# Mutating a nanobody against antitoxin YezG

The target is antitoxin YezG from Jeotgalicoccus, possibly a single domain of it: MGLFDFLKPEEDNNEADDKTQESYSELSTGLDDFPNPSWGQVESAVRDVIEAEDSFATLGFYNRNLEVDSLQCIKFENGYTIEALPARKSEEFGKIYHLDGLSYEETIKYFEEFYETQEISGYKNFSEDSL

The starting nanobody is: QVQLQESGGGLVQPGGSLRLSCAASGFTFSEYDMYWVRQAPEKGLEWVSTIKRFGGRKYYKDSVKGRFTVSRDNAKNTLYLQMNSLKPEDAAQYYCARKNPRRGGYIYRGQGTQVTVSS

Predicted complex (target, then binder):
Amino acid sequence: MGLFDFLKPEEDNNEADDKTQESYSELSTGLDDFPNPSWGQVESAVRDVIEAEDSFATLGFYNRNLEVDSLQCIKFENGYTIEALPARKSEEFGKIYHLDGLSYEETIKYFEEFYETQEISGYKNFSEDSL
Amino acid sequence: QVQLQESGGGLVQPGGSLRLSCAASGFTFSEYDMYWVRQAPEKGLEWVSTIKRFGGRKYYKDSVKGRFTVSRDNAKNTLYLQMNSLKPEDAAQYYCARKNPRRGGYIYRGQGTQVTVSS
Repeated sequence: MGLFDFLKPEEDNNEADDKTQESYSELSTGLDDFPNPSWGQVESAVRDVIEAEDSFATLGFYNRNLEVDSLQCIKFENGYTIEALPARKSEEFGKIYHLDGLSYEETIKYFEEFYETQEISGYKNFSEDSL
Repeated sequence: QVQLQESGGGLVQPGGSLRLSCAASGFTFSEYDMYWVRQAPEKGLEWVSTIKRFGGRKYYKDSVKGRFTVSRDNAKNTLYLQMNSLKPEDAAQYYCARKNPRRGGYIYRGQGTQVTVSS
């Protein structure tokens, strides 16, 4: 039963991935990536974020022509920070719209809105940083 | 302390090729998605390519698909960008980048390496 070592041609498949990908969603955490996540997975990931450099939850909806295609949360001593991130192909790419000091309840409300509608209400009024 | 150092830029003719490298230190390289971004004079920052930490899936800006190939060598803590069929519009300062959860998505980047395309 030695099939695992023969399934890993680390051939670059970037061309096919880019050209064949439909719209998709992804939840990324410090430990794993979850394609097409359920709301339960998103909620659990946000709840599990702790105050550590490698702890985060990022929900993204890609290849949908969204201006902002991902929402990330991280945790500090004073609460959660959420970041609304302009899409890679947006003219606003490189900007970071963030809102700091949120409770868990405020944070999860933004994630639920983004999950259900792919919108982040009021993000243009958040604090702005750049890459 | 996270450090990223790009190299391999230079002057090439249209249609030429360059291979950029990014030496990473100060973090567990294999655990992070890595990005190439670029900036031409008086223009905004532009995303070029992403390579994911797990599985190594790769994504490209449409204008470079088929010409650029991103790759990583986790044993050497090095990110690469092979750029073929270079065009004048590819001329820019190129940066590799890593997420910084404490300061927003792509906050860590190096000083960059210049790519110039002219005949």

The site is rich in acidic residues. In the nanobody's CDR2 loop, K52 forms salt bridges with target E26 and D33, R53 pairs with target D33, and F54 rests against target L31 and D32. In CDR3, P101 lies on target F56, and R102 hydrogen-bonds to the backbone of target A52 and K75. Framework residues V37, L45 and W47 gather around target F93.

Numbering is sequential along each chain, and residues belong to the nanobody unless marked as the target's. All structures, and all judgements of whether a mutation strengthens, weakens or preserves binding, come from computation rather than measurement. Each step alters the running best, initially the starting nanobody.

## Step 1: R53->H + K58->Q

Does R53->H + K58->Q leave binding unchanged? No, predicted binding goes down, and the starting design stays.

R53 pairs with target D33 and hydrogen-bonds to the backbone of target T29, while K58 pairs with target D12. The variant cannot be placed reliably on the target. Removing positive charges that face acidic partners is a plausible cause, though the mutations cannot be judged separately.

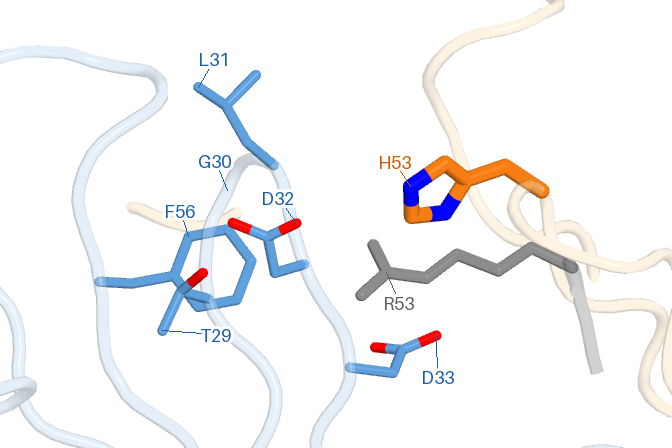
R53->H is shown with the old side chain in gray, the new one in orange, and target residues including T29, D32 and D33 in blue. In every panel, a dashed line is a polar contact in that particular model; only those that persist from model to model count as bonds in the text.

## Step 2: K99->L + I107->W

Could you say whether K99->L + I107->W is a favourable change? Yes, it is predicted to be favourable, and it becomes the running best.

In CDR3, I107 only grazes target L131, whereas W107 lies against both target I96 and L131. A broad indole ring suits such aliphatic side chains. Position 99 has no stable contact before or after, but may contribute indirectly.

The nanobody also shifts, bringing R109 onto target L131. K52 loses its salt bridge to target D33, R102 leaves target F76, and G104 loses a backbone hydrogen bond to target E83. The added hydrophobic contact may outweigh these losses.

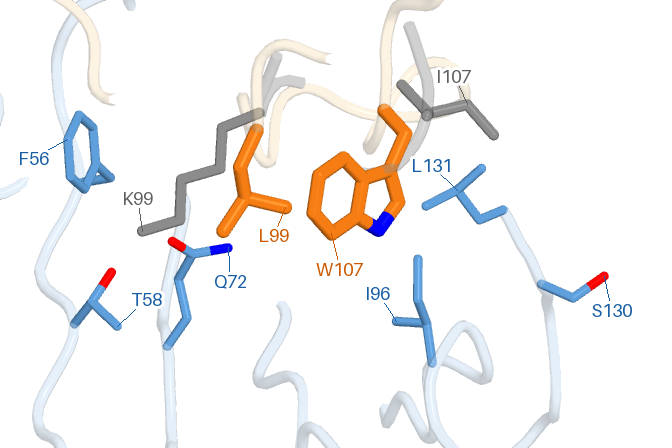
K99->L + I107->W is shown with target F56, Q72, I96 and L131.

## Step 3: P101->Y

What is the net effect of introducing P101->Y? A net loss in predicted binding, so proline stays.

Both side chains lie against target F56. With tyrosine, K52 regains its salt bridge to target D33, while R109 leaves target L131. This exchange does not clearly explain the loss. Proline restricts the backbone and may help shape CDR3.

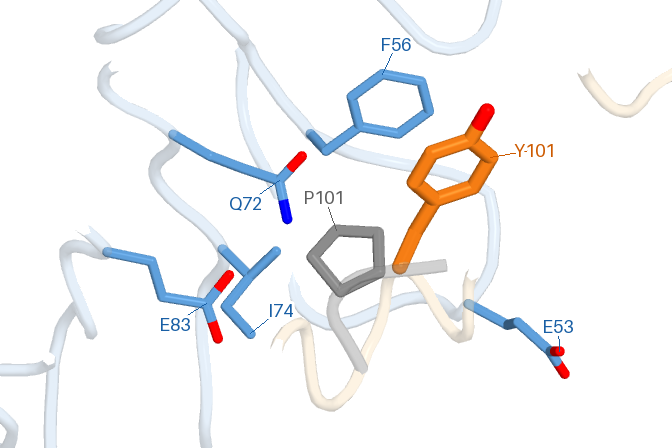
P101->Y is shown with target F56, Q72, I74 and E83.

## Step 4: F54->I + R57->G

Is binding the same after F54->I + R57->G? No, it is expected to fall, and neither mutation is kept.

F54 covers target L31, D32 and D33, but I54 finds no lasting contact. R57 has no stable partner, and G57 merely brushes target D17. The nanobody moves, and R109 leaves target L131. Losing the aromatic ring is the most visible explanation, although glycine may also loosen CDR2.

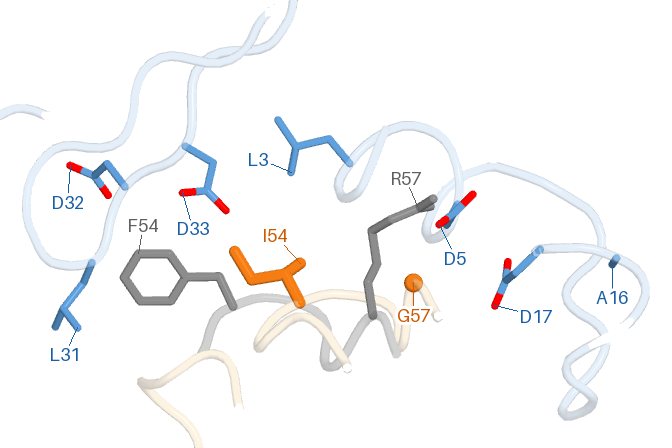
F54->I + R57->G is shown with target D17, L31, D32 and D33.

## Step 5: R102->N + W107->I

Is R102->N + W107->I favourable for binding? No, the prediction is strongly unfavourable, and the pair is discarded.

In the running best, R102 hydrogen-bonds to the backbone of target A52 and K75 and lies against target A52 and E53. W107 covers target I96 and L131. The variant has no dependable bound model. Undoing the tryptophan from step 2 may be costly, but this pair cannot show how much either position matters.

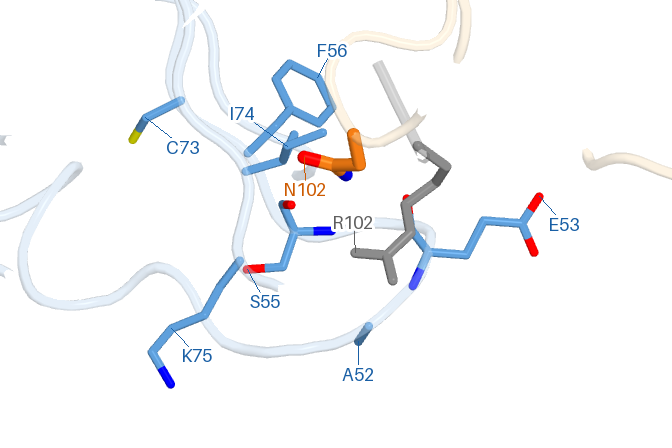
R102->N is shown near target A52, E53 and K75, with the variant overlaid on the earlier design's pose.

## Step 6: W107->L

What is the net effect of W107->L alone? Predicted binding weakens, so tryptophan stays.

With leucine replacing the ring that meets target I96 and L131, no reliable binding arrangement emerges. This step isolates position 107. Because leucine is also hydrophobic, the result suggests that tryptophan's size or flat shape matters here.

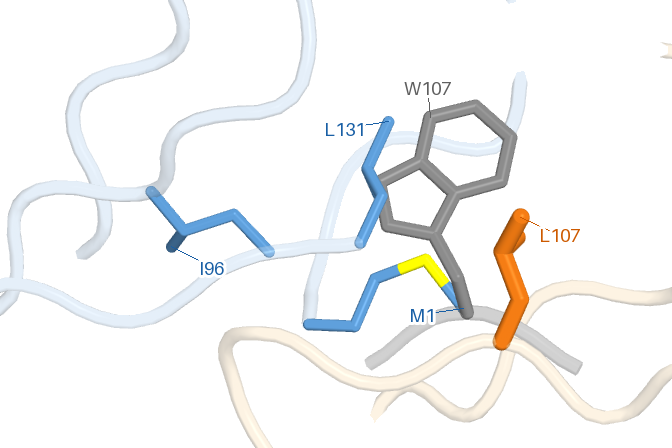
W107->L is shown with target M1, I96 and L131.

## Step 7: R53->Y + Y106->L

Does R53->Y + Y106->L preserve binding? No, predicted binding drops sharply, and the running best stands.

R53 pairs with target D33 and hydrogen-bonds to the backbone of target T29 and D32. Y106 hydrogen-bonds to target E83 and rests against it and target I96. The variant's contacts are uncertain, but tyrosine lacks arginine's charge and leucine lacks tyrosine's hydroxyl. Both loops therefore probably lose polar interactions with acidic partners.

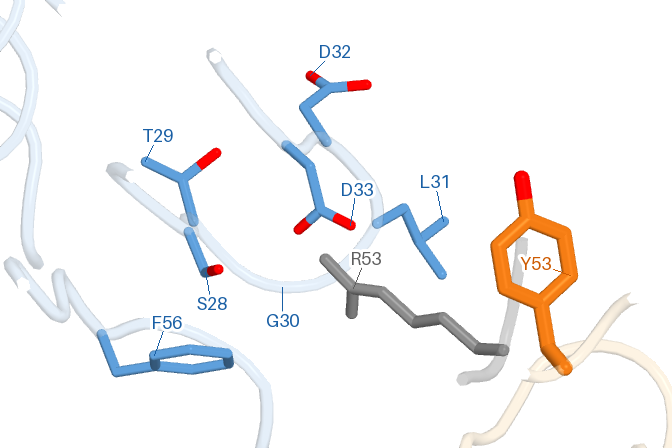
R53->Y is shown with target T29, D32 and D33.

## Step 8: T50->W + P101->L

Would you call T50->W + P101->L favourable? It is predicted to be neutral, neither helpful nor harmful, and is not carried forward.

In CDR2, T50 scarcely reaches target R88, while W50 settles against it. Meanwhile, L101 gives up proline's contact with target F56 and only skims target Q72 and I74. As the nanobody shifts, K52 pairs with target D33 and R53 leans on target D32. Gains in CDR2 may offset a loss in CDR3.

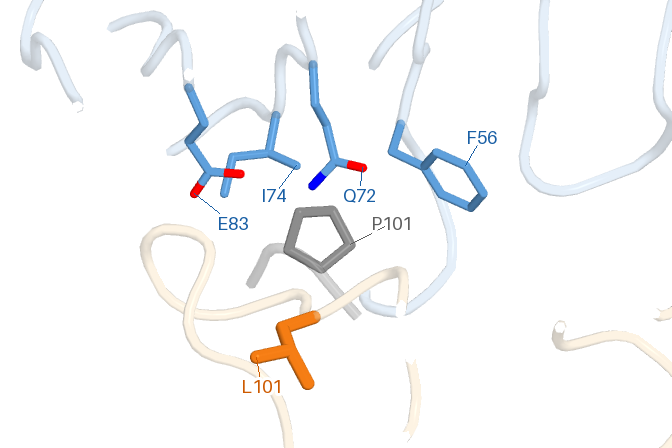
P101->L is shown with target F56, Q72, I74 and E83.

## Step 9: Y59->H

What is the net effect when the running best receives Y59->H? Essentially none is predicted, and tyrosine is retained.

Y59 in CDR2 lightly touches target Y24 and R88, and H59 touches target D18 and Y24 just as lightly. Exchanging one marginal set of contacts for another appears to matter little.

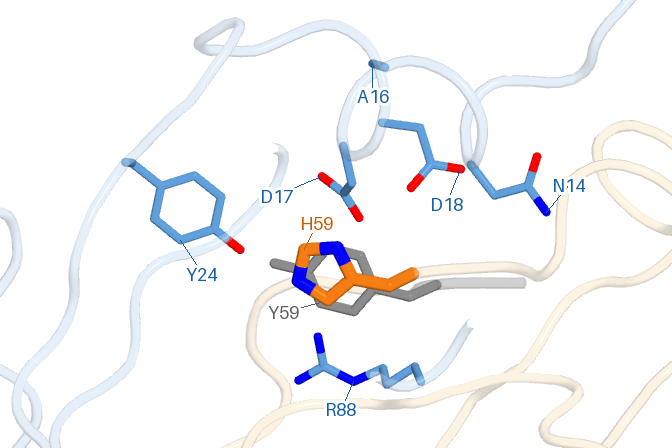
Y59->H is shown with target D18, Y24 and R88.

## Step 10: F54->Y + K58->T

Does F54->Y + K58->T leave binding as it is? No, computed binding declines, and both mutations are dropped.

F54 lies across target L31, D32 and D33, whereas K58 now only grazes target N14 and E15. No trustworthy placement is found for the variant. The added hydroxyl may fit poorly at position 54, or losing lysine's charge may reduce attraction to this acidic target.

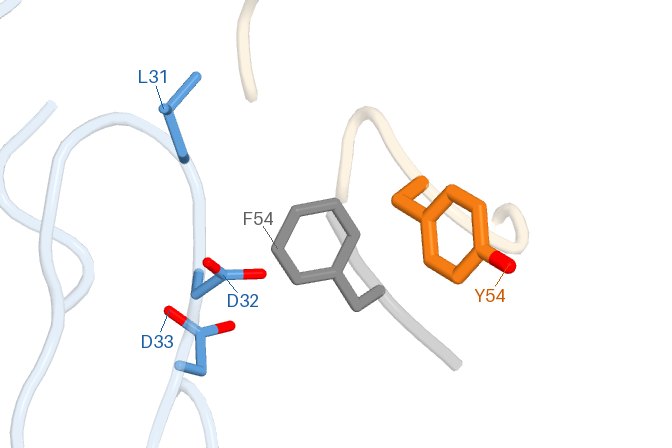
F54->Y is shown with target L31, D32 and D33.

## Step 11: Y106->K + W107->M

Could Y106->K + W107->M be a favourable change? No, it is modelled as unfavourable and is not kept.

Y106 hydrogen-bonds to target E83, and together the neighbouring rings cover target E83, I96 and L131. Where their replacements sit is unresolved. Lysine could in principle pair with glutamate, but these flexible chains seem to be poor substitutes for the aromatic pair.

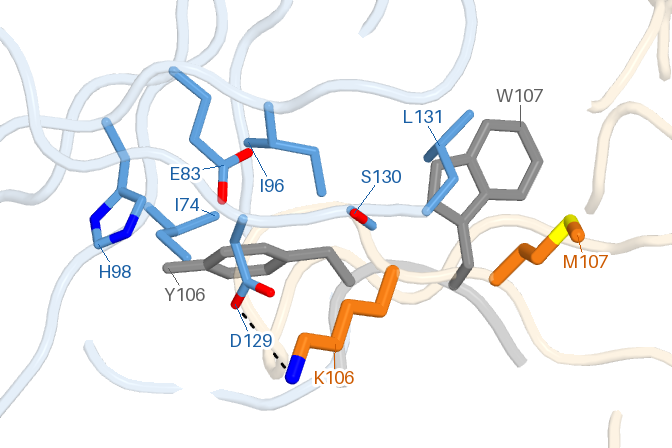
Y106->K + W107->M is shown with target E83, I96 and L131.

## Step 12: K52->H + P101->S

What does K52->H + P101->S do to binding overall? A net loss is predicted, leaving the running best unchanged.

K52's salt bridge with target E26 gives way to a hydrogen bond from H52 to target D33. S101 leaves target F56 and just brushes target Q72 and I74. Y59 gains contact with target R88, but L45 leaves target F93, and F54 leaves target L31 and D32. Lost charge pairing and looser packing could both contribute.

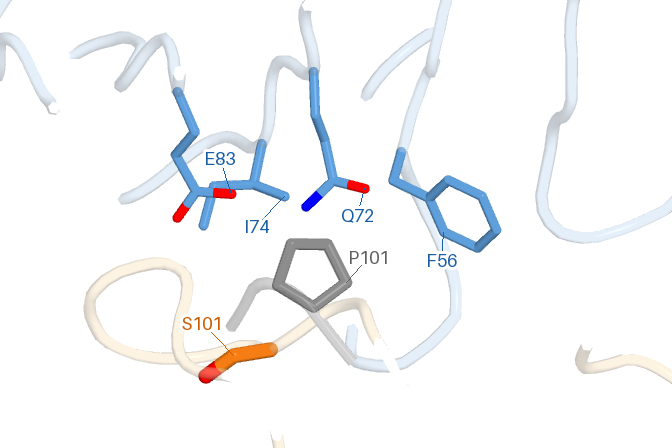
P101->S is shown with target F56, Q72, I74 and E83.

## Step 13: R102->S

Does R102->S leave binding unchanged? No, predicted binding goes up, and this becomes the running best.

Serine gives up arginine's hydrogen bonds to the backbone of target A52 and K75, making only faint contact with target I74. The nanobody repositions, and Y59 settles against target Y24. The local contacts do not explain the gain, though a smaller side chain may allow a better overall fit. Since arginine is dispensable, the loss in step 5 more likely reflects W107->I or something particular to asparagine.

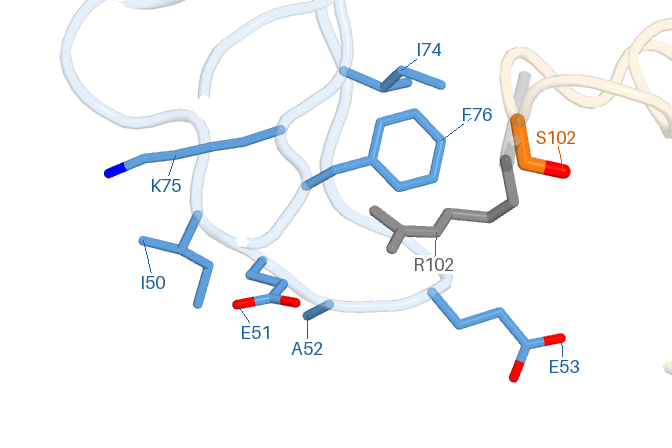
R102->S is shown with target A52, E53, I74 and K75.

## Step 14: E31->R + N100->V

Could you say whether E31->R + N100->V favours binding? Yes, a large gain is predicted, and both mutations join the running best.

Neither original residue has a stable target contact. R31 in CDR1 now forms a salt bridge with target D54, and V100 in CDR3 rests on target F56. Reversing the charge suits the acidic surface, while valine gives the aromatic ring a nonpolar partner.

The nanobody shifts, so that K65 pairs with target D18 and R98 with target E53. P101 leaves target F56 and meets target E83, and Y59 loses its packing against target Y24. Neither mutation can take sole credit.

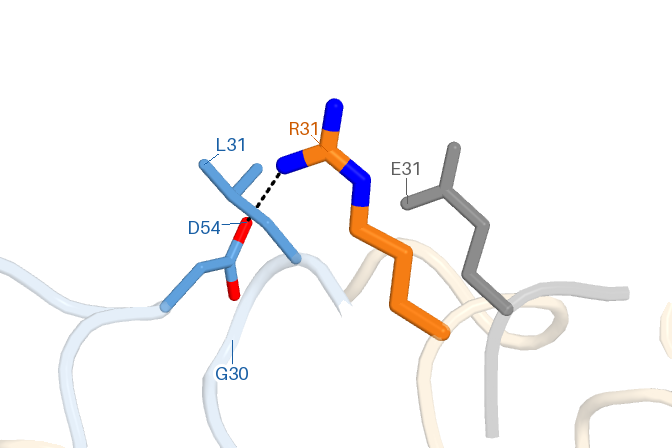
E31->R is shown with target G30, L31 and D54.

## Step 15: P101->Y + G104->P

What is the net effect of P101->Y + G104->P? A large loss in predicted binding, so the pair is discarded.

P101 now sits against target I74 and E83, while G104 has no persistent contact. The variant cannot be positioned with confidence. Removing one proline and putting another in place of flexible glycine may distort CDR3.

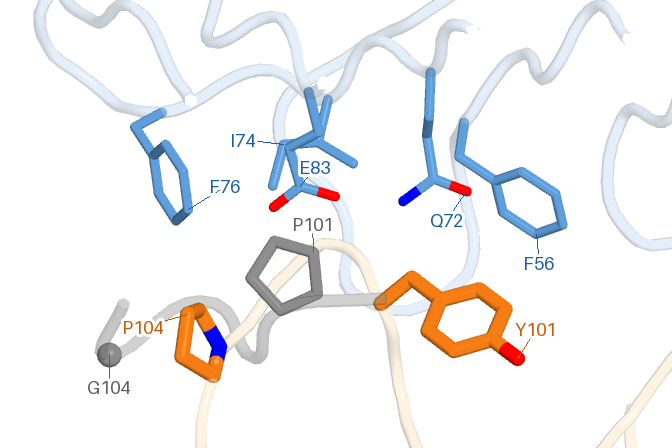
P101->Y + G104->P is shown with target F56, I74, F76 and E83.

## Step 16: V100->S + P101->Y

Does binding hold steady with V100->S + P101->Y? No, it is predicted to fall steeply, and the running best stands.

S100 loses valine's contact with target F56. Y101 meets target F56, Q72 and I74, where proline meets target I74 and E83. As the nanobody shifts, A97 and L99 leave target L131, and L99 loses its backbone hydrogen bond to target Q72. Tyrosine's contacts apparently cannot compensate for disturbance along the loop.

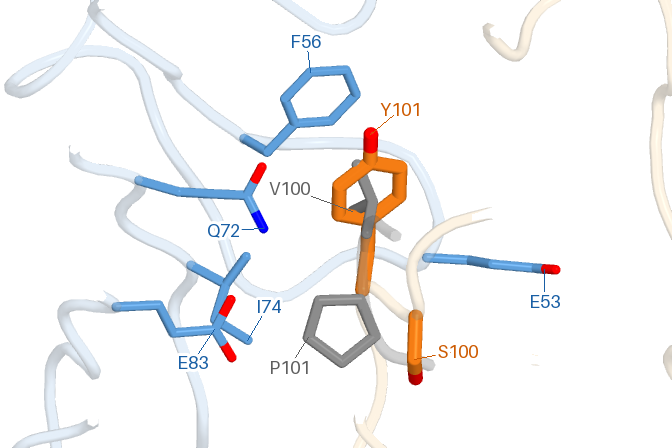
V100->S + P101->Y is shown with target F56, Q72, I74 and E83.

## What this target wants from a binder

The best design comes from step 14 and carries E31->R + K99->L + N100->V + R102->S + I107->W. Its sequence is: QVQLQESGGGLVQPGGSLRLSCAASGFTFSRYDMYWVRQAPEKGLEWVSTIKRFGGRKYYKDSVKGRFTVSRDNAKNTLYLQMNSLKPEDAAQYYCARLVPSRGGYWYRGQGTQVTVSS

It is predicted to bind far better than the starting nanobody, and its interface is modelled with confidence.

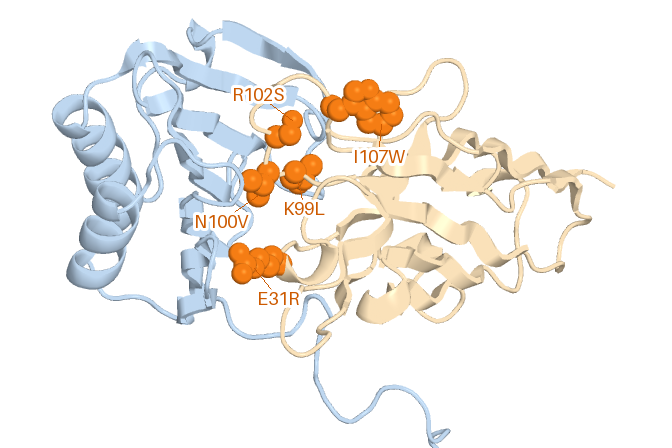
The final complex is shown with the target in pale blue, the nanobody in pale orange, and side chains that differ from the start as orange spheres.

The predictions favour positive side chains facing the target's acidic residues: R31 with target D54, K52 with target E26, R53 with target D33, K65 with target D17 and D18, and R98 with target E53. Placement matters, since serine is preferred to arginine at 102.

They also favour nonpolar packing: F54 on target L31, V100 on target F56, P101 on target I74, L99 on target L131, and framework V37 and W47 on target F93. Tryptophan is preferred to leucine at 107 where tested, although in the final model it is Y108 that covers target I96 and L131.

The predictions argue against tyrosine at 101 and smaller side chains at 107. Less certainly, because the mutations come in pairs, they discourage removing the charges at 52 and 53, replacing F54 or Y106, putting serine at 100, or putting proline at 104.